# A minibinder against CheW, change by change

The starting design is a 70-residue minibinder that lays its second and third helices against strands and loops of the chemotaxis protein CheW from Natrialbaceae.

Target sequence: MTDTDEQSGPMVLPFELEGERYCVDVDRVRSVLGVDREAVPADATDPWYAGEFTTDGTRVRVVDLGRVVGSGTPARSADPKLVVFTSTDADGSRYGWLVDAVGSPSAVAPSTLEKTVGHSRFVRGRVDLDRQAGRERALWLDAKRINE

Starting design: SLSDFDEEELKIVLDVMKESIETLKEKGLSKNETLFYFWDKALERKPDINFAIIAFNVFKKYLEKYLAQQ

In silico complex, binder last:
Amino acid sequence: MTDTDEQSGPMVLPFELEGERYCVDVDRVRSVLGVDREAVPADATDPWYAGEFTTDGTRVRVVDLGRVVGSGTPARSADPKLVVFTSTDADGSRYGWLVDAVGSPSAVAPSTLEKTVGHSRFVRGRVDLDRQAGRERALWLDAKRINE
Amino acid sequence: SLSDFDEEELKIVLDVMKESIETLKEKGLSKNETLFYFWDKALERKPDINFAIIAFNVFKKYLEKYLAQQ
């Protein structure tokens, strides 16, 4: 067991949603697609199934992530993205999280993980992300829990 | 996988993979530094986030195997 290599934490993909910075393990991400905001209903009954897209023969079910992680104040992006995951539901559709912007892969600094009071079960905690261009703090999401 | 790329994309990925491994060897980069190098160079060659994410994950798997064999 390593006790010495301090840490490369896992590589994550940072993204913005409703004025907050989040990240998710990059190895769970299949692709990132642009999407028209108007094509995703804001009032879908089920935020885990807020729409569907088909791209390159693959169905993507839309997860309205802002409603799932509960930021409370919707933010509008001019150029929203779907973060499309490798995992599929029982019908073969991949999960796609609707987000406002996607950044460059970064490494988690695991020693900086802070669990926050009142945190959703979907959030692992708040961490620092390390990259050459600077340091950023983000909420690290548990994609498996969200997409299950 | 490499089959996800068209011919132009595949050339970019293979060129940047080679350059990234050469740079790792020459400068003694860590795994993460090599991944950051690859991302920056891939995006420079084709500024398309979808391409870059797919390429990054392909290279990350390759690099992990490469380093495990050292």

The structures are computed, and every effect on binding is judged from a prediction model's assessment of the interface, with nothing measured.

On binder helix 2, Asn32, Leu35 and Phe36 gather around CheW Met11, Trp39 lies on CheW Ser104 and Pro105, and Asp40 pairs with CheW Arg131. On helix 3, Ile49, Ile53 and Phe56 cover hydrophobic surface, while Asn50 and Asn57 hydrogen-bond to the target backbone. Throughout, residues are the binder's unless marked as CheW's.

## Trial 1: threonine in place of Ser30, leucine in place of Phe36, valine in place of Ile53

Together these changes give a better predicted binder. Leu36 keeps CheW Met11 but gives up CheW Ser106 and Arg131, and Val53 keeps CheW Val32 but leaves CheW Leu13. Position 30 makes no lasting contact either way. Leu35 eases away from the target, while Asn32 gains a hydrogen bond to the CheW Gly9 backbone. Smaller side chains may let the helices settle differently, though no single change can be credited. This becomes the parent sequence.

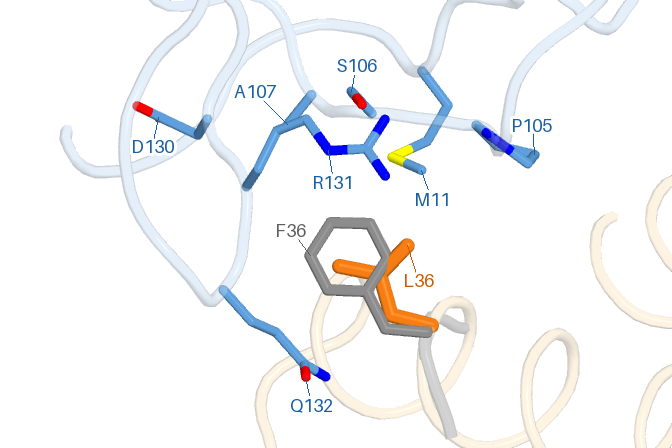
Leucine in place of Phe36 near CheW Met11, Ser106 and Arg131, with the old side chain gray, the new one orange and target residues blue. Dashes in these pictures mark polar contacts in a single prediction; the text goes by what most predictions agree on, which may be fewer bonds.

## Trial 2: alanine in place of Ile54, aspartate in place of Glu64

The modelled interaction gets much weaker with this pair. Ile54 rests on CheW Ser31, whereas alanine only grazes CheW Arg30, and position 64 stays off the interface. Asn32 also loses its hydrogen bond, and Leu36 its contact with CheW Met11. The missing bulk may matter for seating the binder.

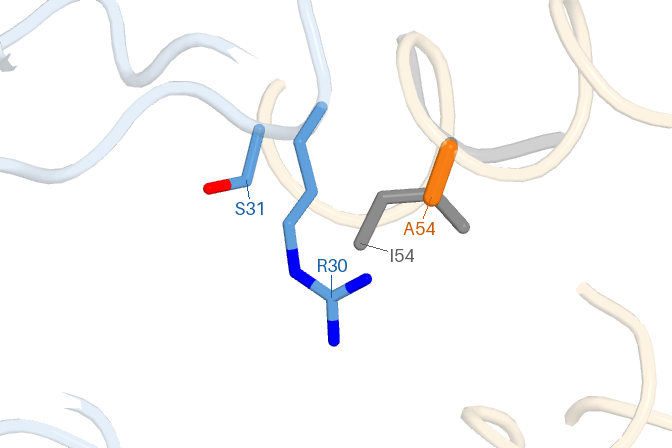
Alanine in place of Ile54, beside CheW Arg30 and Ser31.

## Trial 3: asparagine in place of Leu35, alanine in place of Leu36, arginine in place of Asn57

This combination is predicted to impair binding. Position 35 still only brushes CheW Met11, and Ala36 no longer reaches it. Arg57 leans on CheW Arg30, giving up asparagine's hydrogen bonds to the backbone of CheW Val26 and Val29, and Asn50 loses its backbone bond too. New packing by Asn32 and Val53 apparently cannot compensate.

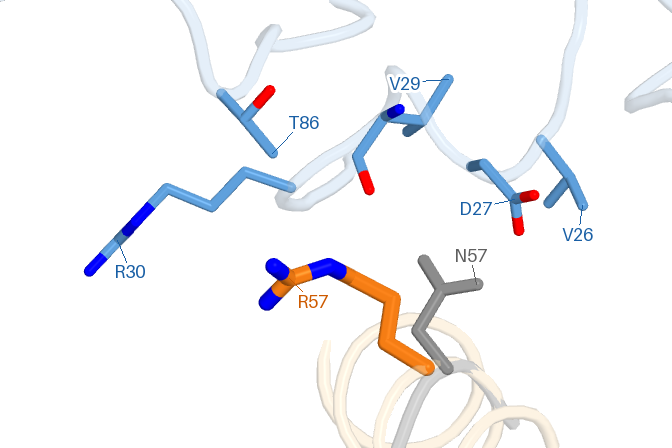
Arginine in place of Asn57, among CheW Val26, Val29 and Arg30.

## Trial 4: phenylalanine in place of Leu35, leucine in place of Ile54

The result is a far poorer predicted binder. Phe35 does settle against CheW Met11, but Leu54 slips off CheW Ser31, Val53 leaves CheW Val32, and Asn57 loses its bond to CheW Val26. Both changes keep the side chains hydrophobic, so the trouble probably lies in shape.

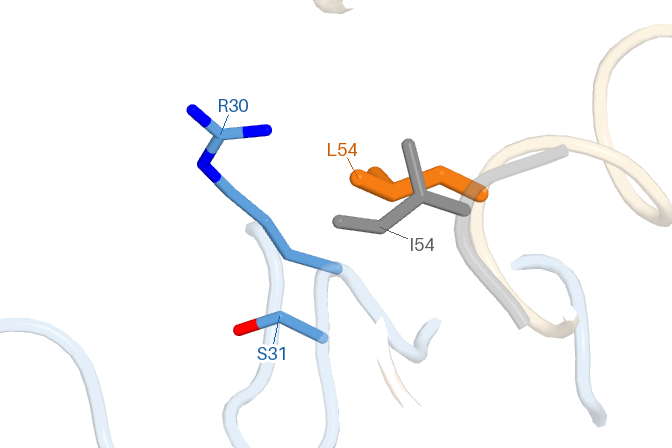
Leucine in place of Ile54, next to CheW Arg30 and Ser31.

## Trial 5: tyrosine in place of Asn50

Tyrosine here weakens the modelled interaction. Its ring spreads over CheW Val32, Leu33, Gly34 and Lys81, and it hydrogen-bonds to the CheW Gly34 backbone. However, the original backbone bond to CheW Val32 disappears, as does the one from Asn57 to CheW Val26. A short, well-placed amide seems worth more than a broader footprint.

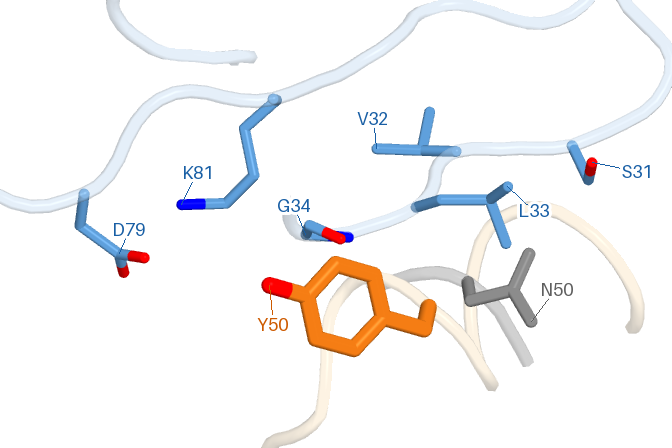
Tyrosine in place of Asn50, with CheW Val32, Leu33, Gly34 and Lys81.

## Trial 6: arginine in place of Ile49, isoleucine in place of Val53, aspartate in place of Glu64

These changes are predicted to impair binding severely. The binder cannot be placed reliably, so there are no new contacts to read. Ile49 and Val53 both touch CheW Val32 in the parent sequence. Since the starting design accommodates Ile53, a charge at hydrophobic position 49 is a natural suspect, but it is not tested alone.

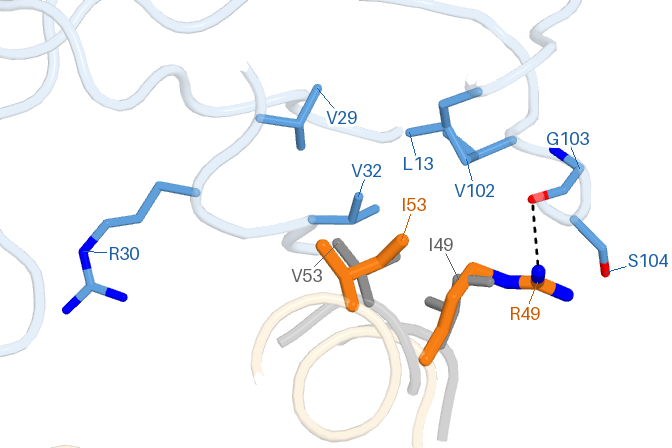
Isoleucine in place of Val53 and arginine in place of Ile49, near CheW Leu13, Val32 and Val102.

## Trial 7: asparagine in place of Phe56

This single change makes a much poorer predicted binder. The phenylalanine ring spans CheW Met11, Val26 and Pro105. Without it the binder docks differently, with Asn56 just skimming CheW Arg67 and Val68. The ring probably anchors the pose in a way a small polar amide cannot.

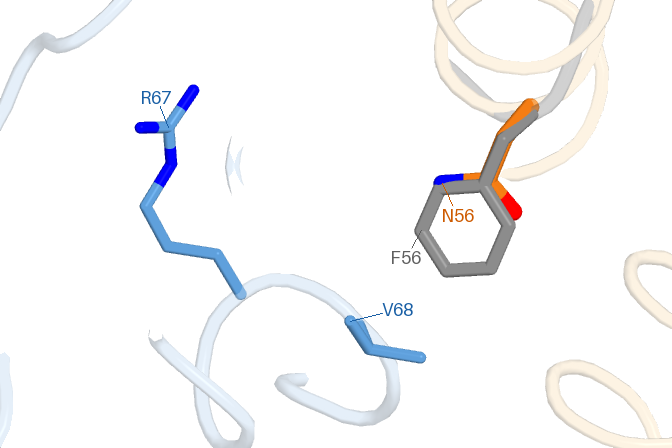
Asparagine in place of Phe56 near CheW Arg67 and Val68, with the old binder laid onto the new pose.

## Trial 8: aspartate in place of Val53, methionine in place of Ile54, histidine in place of Asn57

The modelled interaction becomes far weaker, and no trustworthy docking emerges. In the parent sequence these positions supply packing against CheW Val32 and Ser31, along with backbone hydrogen bonds. Burying a carboxylate or removing the amide could each be costly, but the effects cannot be separated.

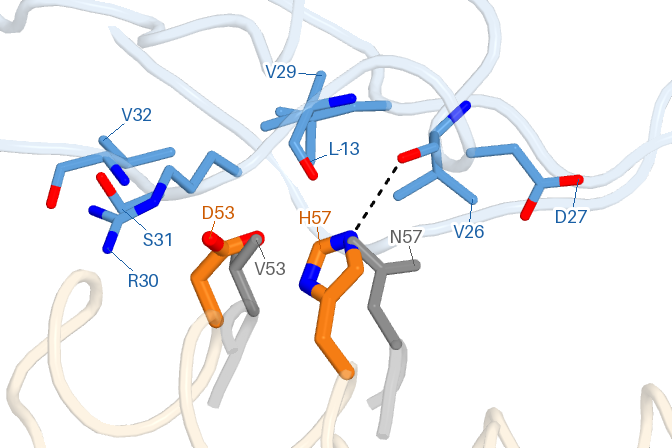
Histidine in place of Asn57 and aspartate in place of Val53, with CheW Val26, Val29 and Val32.

## Trial 9: arginine in place of Glu64

Reversing this charge is predicted to impair binding. Neither side chain holds a contact with CheW, although the bond from Asn32 to CheW Gly9 is lost. Any effect is presumably indirect.

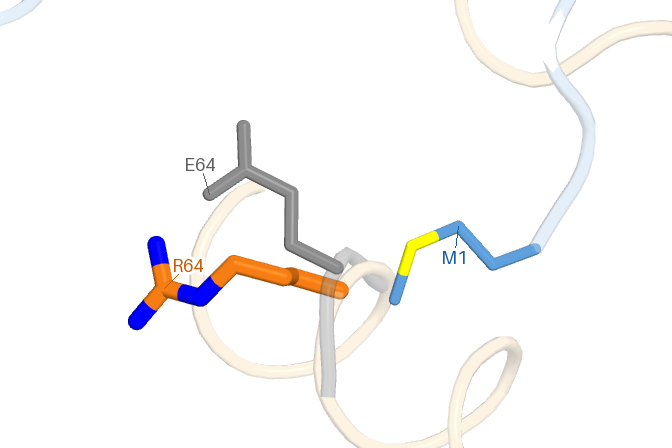
Arginine in place of Glu64, shown with CheW Met1.

## Trial 10: leucine in place of Phe5

The leucine variant is a poorer predicted binder. This loop position does not engage the target before or after, so the contacts offer no explanation.

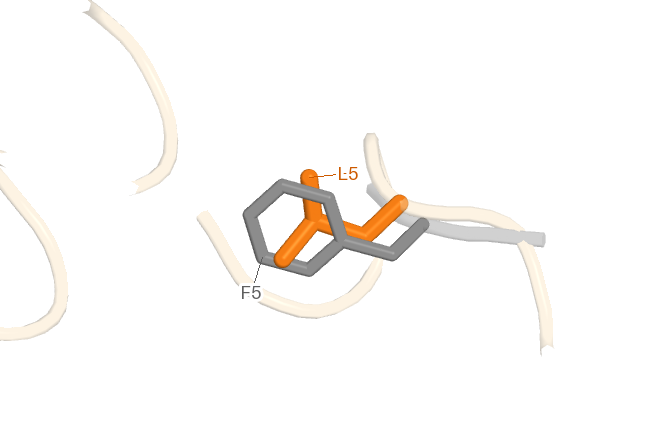
Leucine in place of Phe5, with no CheW residue close enough to draw.

## Trial 11: lysine in place of Trp39, methionine in place of Leu43

With this pair the modelled interaction gets stronger. Lys39 still lies along CheW Ser104 and Pro105, but trades tryptophan's hydrogen bond to the serine for one to the proline backbone. Met43 reaches CheW Ser104, where leucine has no stable contact. Leu36 picks up CheW Ser106 and Ile49 adds CheW Val102 and Gly103, while some packing on CheW Met11 and Val32 is lost. Flexible chains may follow this loop better than a rigid ring does. Both changes enter the parent sequence.

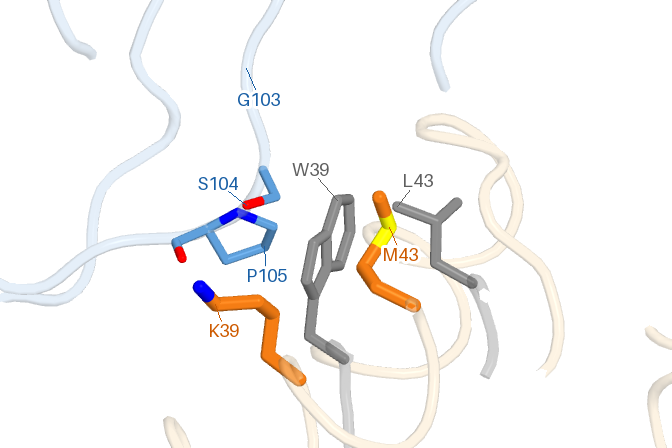
Lysine in place of Trp39 and methionine in place of Leu43, along CheW Gly103, Ser104 and Pro105.

## Trial 12: arginine in place of Lys39

Arginine is predicted to improve binding. It retains lysine's packing and backbone bond and adds a salt bridge to CheW Asp130, plausibly because its guanidinium group reaches farther. Elsewhere, Asn57 and Lys60 gain packing while Leu36 and Val53 lose some. Arg39 is carried forward.

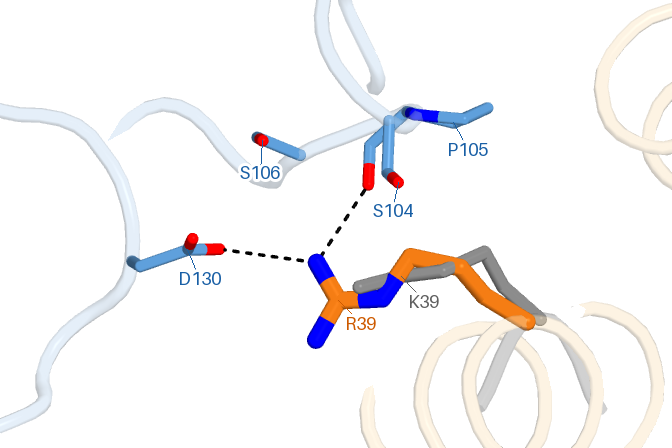
Arginine in place of Lys39, with CheW Ser104, Pro105 and Asp130.

## Trial 13: valine in place of Leu35, glycine in place of Asn57

This is a far poorer predicted binder, with no dependable placement on the target. In the parent sequence Leu35 now rests on CheW Met11, which valine may be too short to reach. Glycine removes the amide that bonds to CheW Val26 and Val29, and may also loosen helix 3.

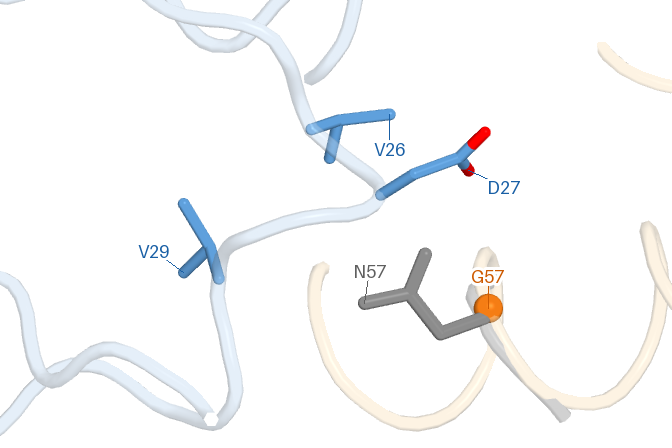
Glycine in place of Asn57, beside CheW Val26, Asp27 and Val29.

## Trial 14: arginine in place of Gly28

The modelled interaction gets weaker with arginine in this loop. Neither residue engages CheW, and Asn32 actually gains a contact with CheW Ser8, so the interface does not account for the loss.

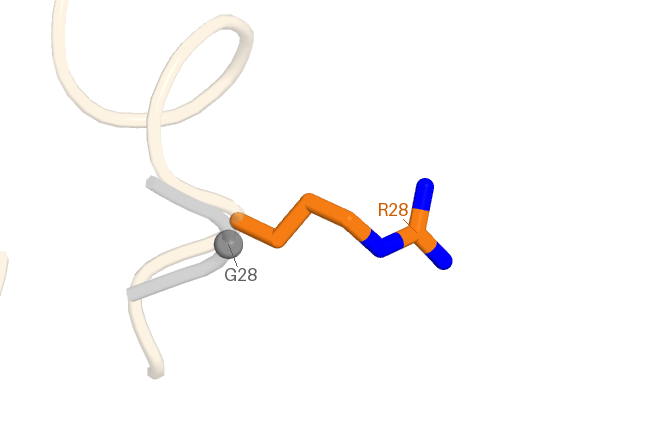
Arginine in place of Gly28, with no CheW residue within drawing range.

## Trial 15: tyrosine in place of Gly28

Tyrosine leaves predicted binding about the same. It too stays clear of the target, and new contacts from Thr30 and Asn32 to CheW Gln7 bring no evident benefit. The parent sequence keeps its glycine.

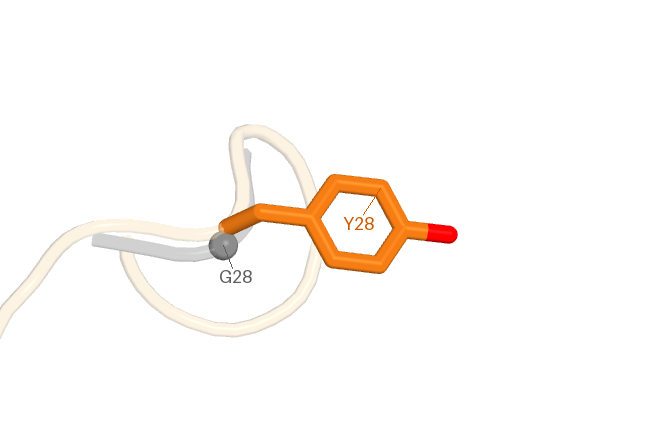
Tyrosine in place of Gly28, with no CheW residue near enough to show.

## Trial 16: histidine in place of Asn32

Histidine makes a poorer predicted binder. Its ring sits against CheW Gly9 and Met11 but lacks asparagine's hydrogen bond to that glycine's backbone, suggesting that the bond matters more than the packing.

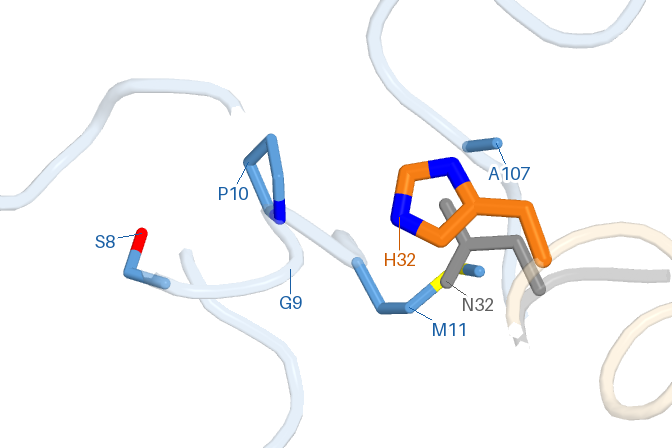
Histidine in place of Asn32, near CheW Gly9, Pro10 and Met11.

## The final design and what CheW wants

The best design comes from trial 12 and is a far better predicted binder than the start, with a confidently modelled interface. It carries Thr30, Leu36, Arg39, Met43 and Val53.

Final sequence: SLSDFDEEELKIVLDVMKESIETLKEKGLTKNETLLYFRDKAMERKPDINFAVIAFNVFKKYLEKYLAQQ

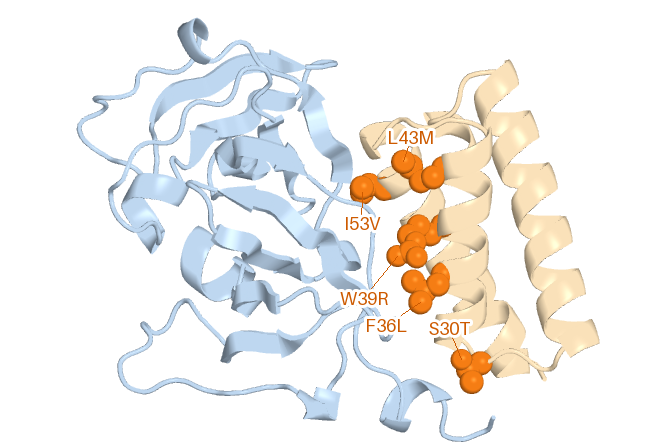
The final complex, with CheW pale blue, the binder pale orange and side chains that differ from the start as orange spheres.

The predictions favor a hydrophobic center. Phe56 bridges CheW Met11, Val26 and Pro105, with Leu35 and Leu36 on the same methionine. Ile49 covers CheW Val32 and Val102, and Val53 meets CheW Leu13 and Val29. Around this center they favor asparagines at 32, 50 and 57 that hydrogen-bond to the target backbone, and an arginine at 39 that follows the CheW Ser104–Pro105 loop and reaches CheW Asp130.

They disfavor a small polar residue at 56, and rings at 32 or 50 that trade the existing backbone bonds for bulk. Charges at 49 or 53 and replacements of Ile54 or Asn57 also look risky, though that evidence comes only from combined changes. Even positions off the interface, such as 5, 28 and 64, can cost predicted binding when altered.